Target, a YdhG-like domain-containing protein from Alphaproteobacteria: MRPFDDPNVASAYEAFAADTRSGALDLRDLVFATAQELQPAVSVTEALRWGQPAYLSPKGTTIRLGGHTSARFALFVHCQTRLIGEFTSAFPGADRIDGNRAILFDEVGQIDPVRHGWLIARALTYHR

Starting minibinder, 87 residues: SPFTLRELGEKFERIFFKEEDETKKNLLSISRDIRAYFKRKGDKEMVRKAQEAIEELEKMKKLEYSPEIEDKLFAVYKGLKEKLAQQ

Predicted complex (target, then binder):
């Protein structure tokens, strides 16, 4: 597991319910892995946005991770982006979706590094 | 001095979409300015949208995610973009 540089982000993960925390941490690992695999690799700043762990890049739009009232954990993007629409067009029917804002997960096994890595890569490079 | 519609739209986009100093204080301040602008214009729908965002923000001690506040802020943003497109 990648260490935390920001103690406020670490505290936000500790404040999650245990099943939310485990899924959010797995998505966190995927965010950093995806950033490293991009050509060129993308630097990611970890911070809090809206009280949630957030992942920012110089030419991207913010990714946030956390709980959701209708799921165990969720991957959030800004609702004004095209990201969810493009994702569902590329992978129709593969995921539960909350409008233009989130991919919903009910268990860790639903994380697909290829499909969800694709979405994360587009978020990290959204304004390129 | 009072802000123009363009200035309000740009400021809201910077805070909300670009996430520049996205805090409860700053979102309340811009939402109140938007409410005042549209109250002067007699636009009751935009006043209602701004008021609903203000009320949701006032329920929380600091800015925290909820679908309610995201939806209310999005409605304000969308409304601003629509009004700017009509100029």
């Amino acid at each position: 597991m990648r260490p935390f540089d920001d103690p406020n982000v670490a505290s936000a993960y500790e404040a999650f319910a245990a099943d939310t925390r485990s899924g959010a941490l797995d998505l966190r690992d995927l965010v950093f892995a995806t950033a490293q695999e991009l050509q060129p690799a993308v630097s990611v700043t970890e911070a809090l946005r809206w009280g949630q762990p957030a992942y920012l890049s110089p030419k991207g739009t913010t990714i946030r991770l956390g709980g959701h009232t209708s799921a165990r954990f969720a991957l959030f993007v800004h609702c004004q982006t095209r990201l969810i629409g493009e994702f569902t067009s590329a992978f129709p029917g593969a995921d539960r979706i909350d409008g233009n804002r989130a991919i919903l997960f009910d268990e860790v096994g639903q994380i697909d590094p290829v499909r969800h890595g694709w979405l994360i890569a587009r978020a990290l490079t959204y304004h390129r | 001095s009072p802000f123009t519609l363009r200035e309000l739209g740009e400021k809201f986009e910077r805070i909300f979409f670009k996430e520049e100093d996205e805090t409860k204080k700053n979102l309340l301040s811009i939402s109140r300015d938007i409410r005042a602008y549209f109250k002067r214009k007699g636009d009751k729908e935009m006043v209602r949208k701004a008021q609903e965002a203000i009320e949701e923000l006032e329920k929380m001690k600091k800015l925290e995610y909820s679908p309610e506040i995201e939806d209310k802020l999005f409605a304000v943003y969308k409304g601003l973009k629509e009004k700017l497109a009509q100029q």

The site combined the target's loop residues Trp50, Thr62, His78, Cys79, Gln80 and Arg101 with its strand residues Gln52, Arg64 and Phe76. The binder met it with helices 1 and 4 and nearby loops. All structures and binding effects here were computed, not measured, and may be mistaken.

With Tyr65Ile, binding was predicted to be far poorer. The binder's loop residue Tyr65 had made a backbone-to-backbone hydrogen bond with target Trp50, rested against Trp50, Gln52 and Phe76, and hydrogen-bonded to Arg101. Isoleucine probably could not replace that broad ring, though the candidate had no reliable pose to inspect. The start remained the working design.

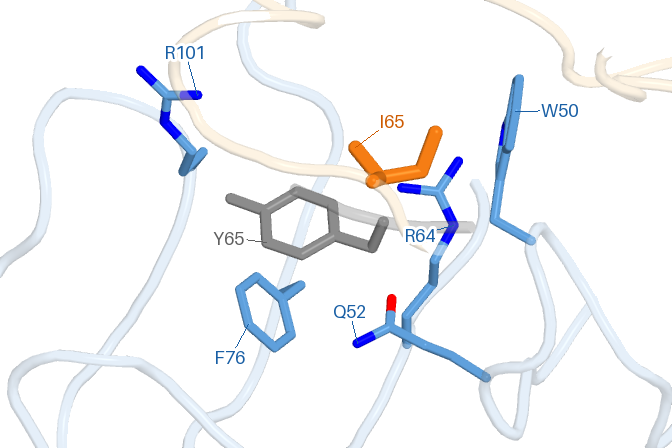
Tyr65Ile with the old side chain gray, the new one orange, and target Trp50, Gln52, Arg64, Phe76 and Arg101 blue. Each close-up shows one of several predicted models, with close polar atoms joined by dashes; the text counts only contacts that most of the models share.

Phe16Asn + Glu64Trp was evaluated next, and the predicted verdict was a large loss. Phe16, on binder helix 1, had lain against target Trp50 and His78, with a backbone hydrogen bond to the latter, while the binder's loop residue Glu64 only grazed Trp50. Losing the phenyl ring seemed the likelier cause, but the mutations came together and the pose was uncertain.

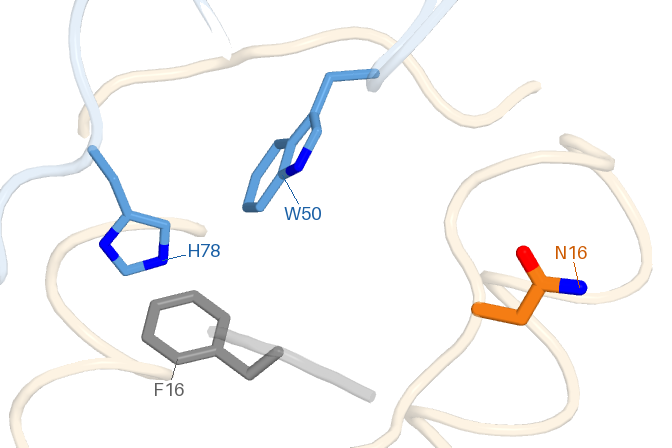
Phe16Asn, overlaid on the earlier design's pose, with target Trp50 and His78.

For Leu73Ile, the model returned essentially unaltered binding. Both isomers packed against target Trp50 from helix 4, suggesting that either hydrophobic shape served, although binder Glu70 lost its own contact with that tryptophan. Leucine stayed.

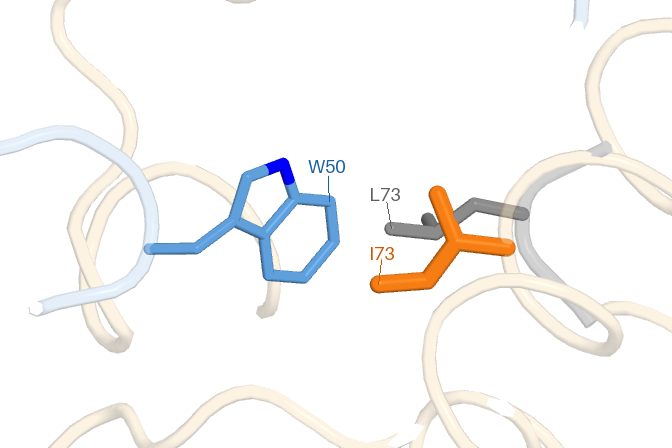
Leu73Ile beside target Trp50.

The model suggested that Phe17Val greatly enhanced recognition of the target. On helix 1, phenylalanine had touched target His78 and Gln80, whereas valine kept only Gln80. Reduced contact does not itself explain a gain, but the ring may have been too bulky to sit comfortably against this loop. This candidate became the working design.

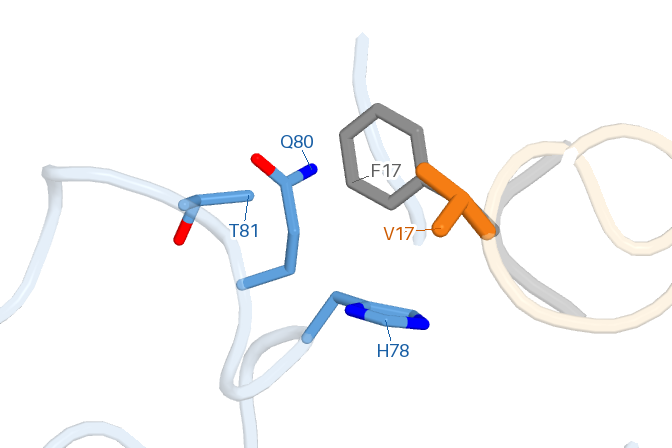
Phe17Val with target His78, Gln80 and Thr81.

Binding-wise, Glu64Pro + Glu70Tyr was predicted to be severely impaired. Glu70, on helix 4, had formed salt bridges with target Arg64 and Arg101 and leaned on Trp50 and Cys79. Tyrosine removed that charge, while proline could have distorted the binder's loop. Either might explain why no dependable pose emerged.

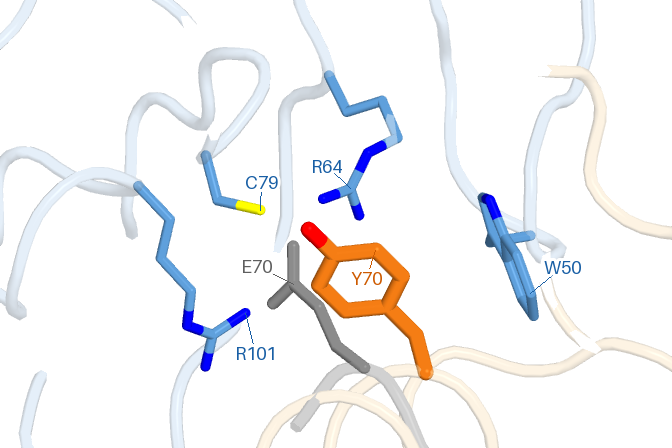
Glu70Tyr with target Trp50, Arg64, Cys79 and Arg101.

With Leu63Met + Glu70Tyr, binding was expected to be much poorer. The binder's loop residue Leu63 had rested on target Trp50, and the candidate could not be placed with confidence. Since methionine preserves hydrophobic character, the missing carboxylate at position 70 was the stronger suspect.

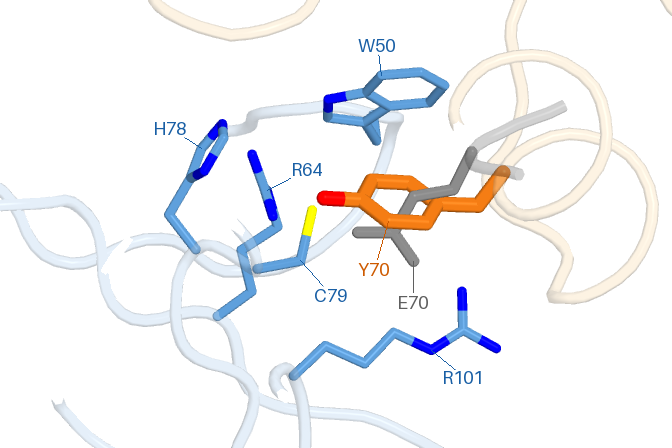
Glu70Tyr among target Trp50, Arg64, His78, Cys79 and Arg101.

For Asp71Ala, the computed verdict was a large loss. Asp71 had formed a salt bridge from helix 4 to target Arg101, and without it the model found no convincing pose. Alanine generally suits a helix, so the result pointed to the lost charge pairing. The aspartate was retained.

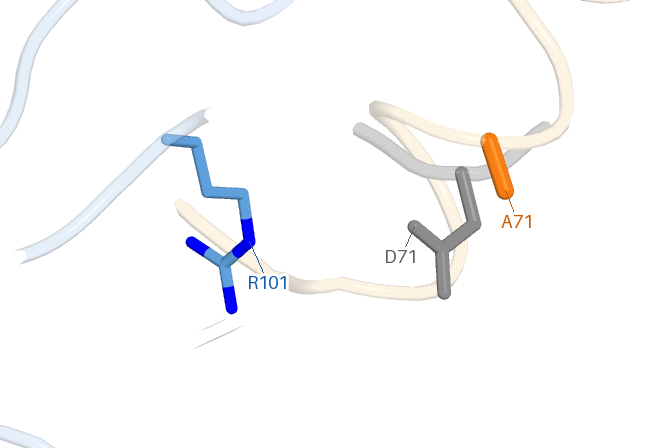
Asp71Ala beside target Arg101.

Model output for Phe74Ala showed greatly improved binding. Phe74, on helix 4, had pressed against target Cys79 and Gln80, which alanine scarcely reached. Meanwhile, binder Phe16 traded its contact with target Trp50 for one with Gln80. Removing bulk may have let the binder settle better against this loop. Ala74 joined Val17 in the working design.

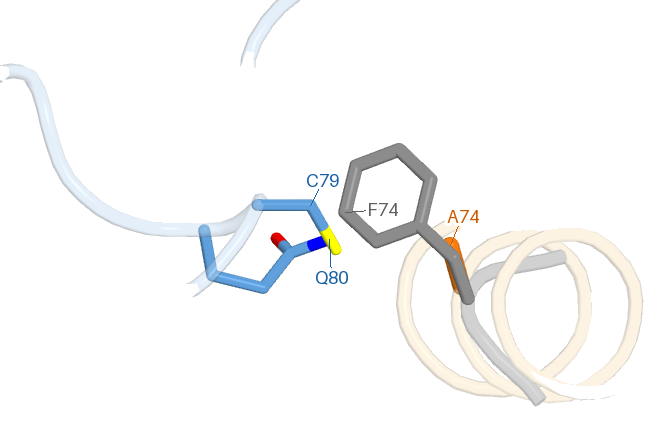
Phe74Ala with target Cys79 and Gln80.

The model suggested that Ala74Met strongly hindered recognition. Methionine restored packing against target Cys79 and Gln80, but binder Phe16 lost its contact with Gln80. With both phenylalanine and methionine faring worse than alanine, size looked like the problem, whether the side chain was rigid or flexible. Alanine stayed.

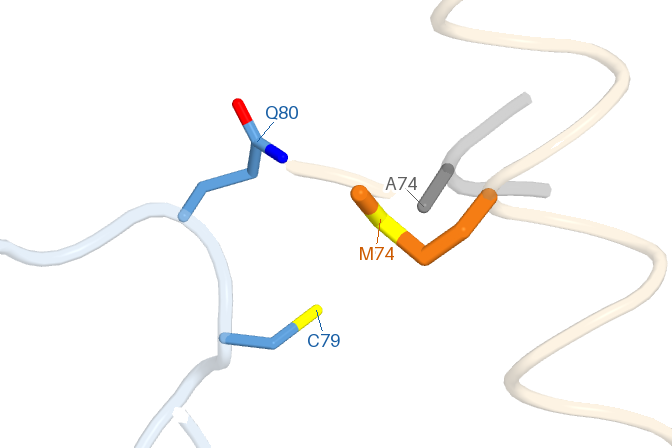
Ala74Met with target Cys79 and Gln80.

In predicted binding, Val17Asn + Glu70Tyr was badly impaired. Val17 had packed against target Gln80, while Glu70 touched Cys79 and paired with Arg101. The candidate gave up a hydrophobic side chain and a charge at once, and had no trustworthy pose, so the effect of asparagine could not be separated out.

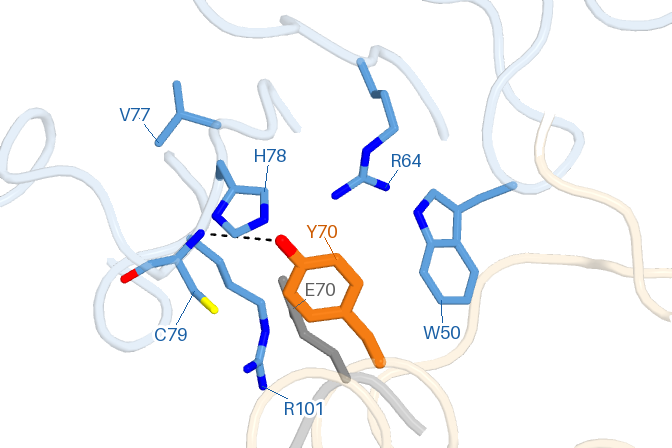
Glu70Tyr with target Trp50, Arg64, Val77, His78, Cys79 and Arg101.

With Tyr65Arg + Glu70Pro, binding was likely to be far poorer, according to the model. Arginine replaced the ring that had lain on target Trp50, Gln52 and Phe76, bringing positive charge toward a basic patch. Proline removed the salt bridge to target Arg101 and may have disturbed helix 4. No clear pose was available to distinguish these explanations.

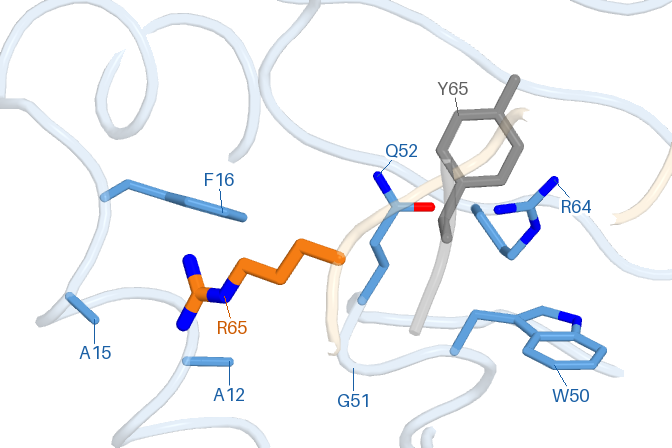
Tyr65Arg with target residues including Trp50, Gly51, Gln52 and Arg64.

Glu22Leu + Ile69Ala was assessed, and the predicted verdict was a gain. The binder's loop residue Glu22 had packed against and hydrogen-bonded to target Trp50, whereas leucine only brushed Arg49 and Trp50. On helix 4, Ala69 kept isoleucine's contact with Trp50. Elsewhere, binder Val17 picked up target His78 and binder Glu19 picked up Arg49, while binder Glu70 stopped packing against Arg101. A small reseating may have helped, but neither mutation could be credited alone. Both were carried forward.

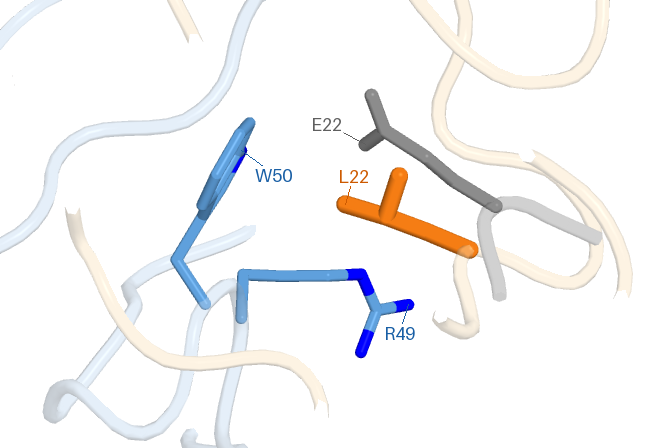
Glu22Leu beside target Arg49 and Trp50.

For Asp33Ala + Glu64Arg, the model reported about the same binding. Position 33, on helix 2, had no consistent target contact with either residue, and binder position 64 still only skimmed target Trp50. Those charges apparently lay too far out to matter, and the pair was not kept.

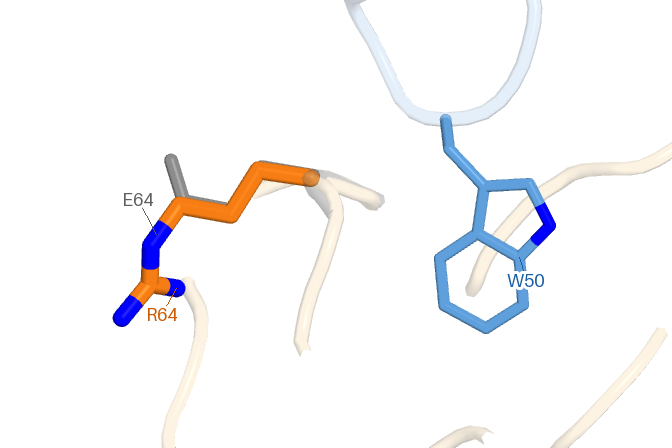
Glu64Arg near target Trp50.

The model indicated that Phe16Asp sharply hindered recognition. Aspartate kept the backbone hydrogen bond to target His78 but lost the ring's packing against His78 and Gln80. Binder Glu19 also lost its packing on His78, and binder Tyr65 its packing on target Trp50 and Arg64, although binder Leu27 gained a Trp50 contact. The ring seemed to help seat the wider interface, and it stayed.

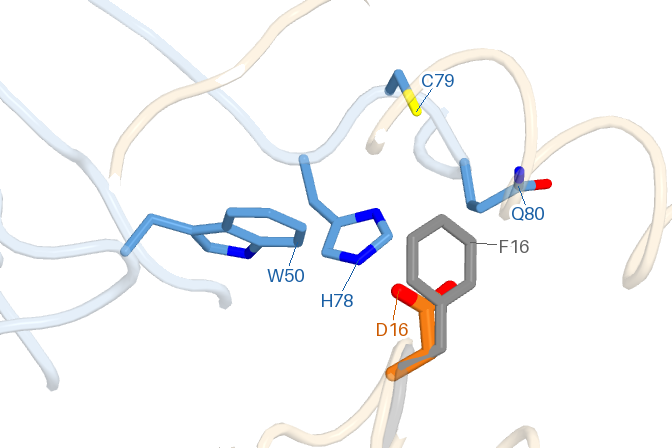
Phe16Asp with target Trp50, His78, Cys79 and Gln80.

Binding-wise, Leu63Trp was computed to be roughly unchanged. Tryptophan lay against target Trp50 as leucine had, so this loop position seemed to have room for bulk without rewarding it. The working design kept leucine.

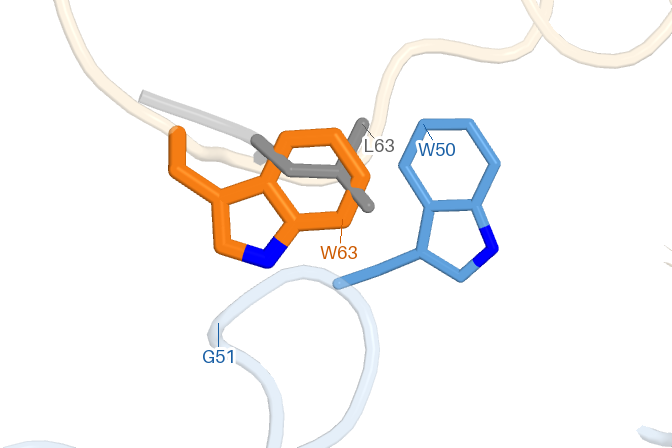
Leu63Trp beside target Trp50 and Gly51.

With Glu64Gln, binding was expected to be comparable. Glutamine, like glutamate and arginine before it, made only glancing contact with target Trp50, consistent with an edge position indifferent to charge. It was not adopted.

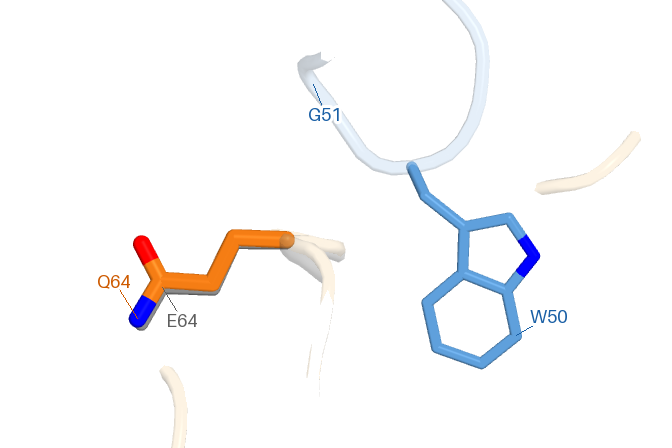
Glu64Gln near target Trp50 and Gly51.

The best design overall carried Phe17Val + Glu22Leu + Ile69Ala + Phe74Ala. It had a confidently modelled interface and was predicted to bind far better than the start.

Final sequence: SPFTLRELGEKFERIFVKEEDLTKKNLLSISRDIRAYFKRKGDKEMVRKAQEAIEELEKMKKLEYSPEAEDKLAAVYKGLKEKLAQQ

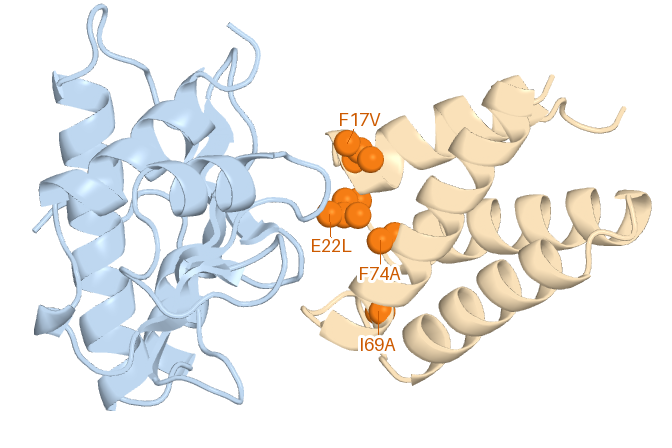
The whole final complex, with the target pale blue, the binder pale orange and side chains that differ from the start as orange spheres.

For this target, the predictions favored aromatic residues at binder positions 16 and 65: Phe16 against target His78 and Gln80, and Tyr65 across target Trp50, Gln52, Arg64 and Phe76, each also making a backbone hydrogen bond. They favored acids facing the target's arginines, with binder Asp71 pairing with Arg101 and binder Glu70 with both Arg64 and Arg101. The evidence was cleaner for Asp71, since Glu70 was never mutated alone. Nonpolar binder residues at 63, 69 and 73 surrounded target Trp50, with some freedom of shape at 63 and 73.

Beside the target's His78 to Gln80 loop, the predictions preferred smaller side chains at binder positions 17 and 74, namely valine and alanine. The things to avoid were bulk at those positions, loss of the aromatic rings at 16 and 65, and removal of the negative charges facing the arginines.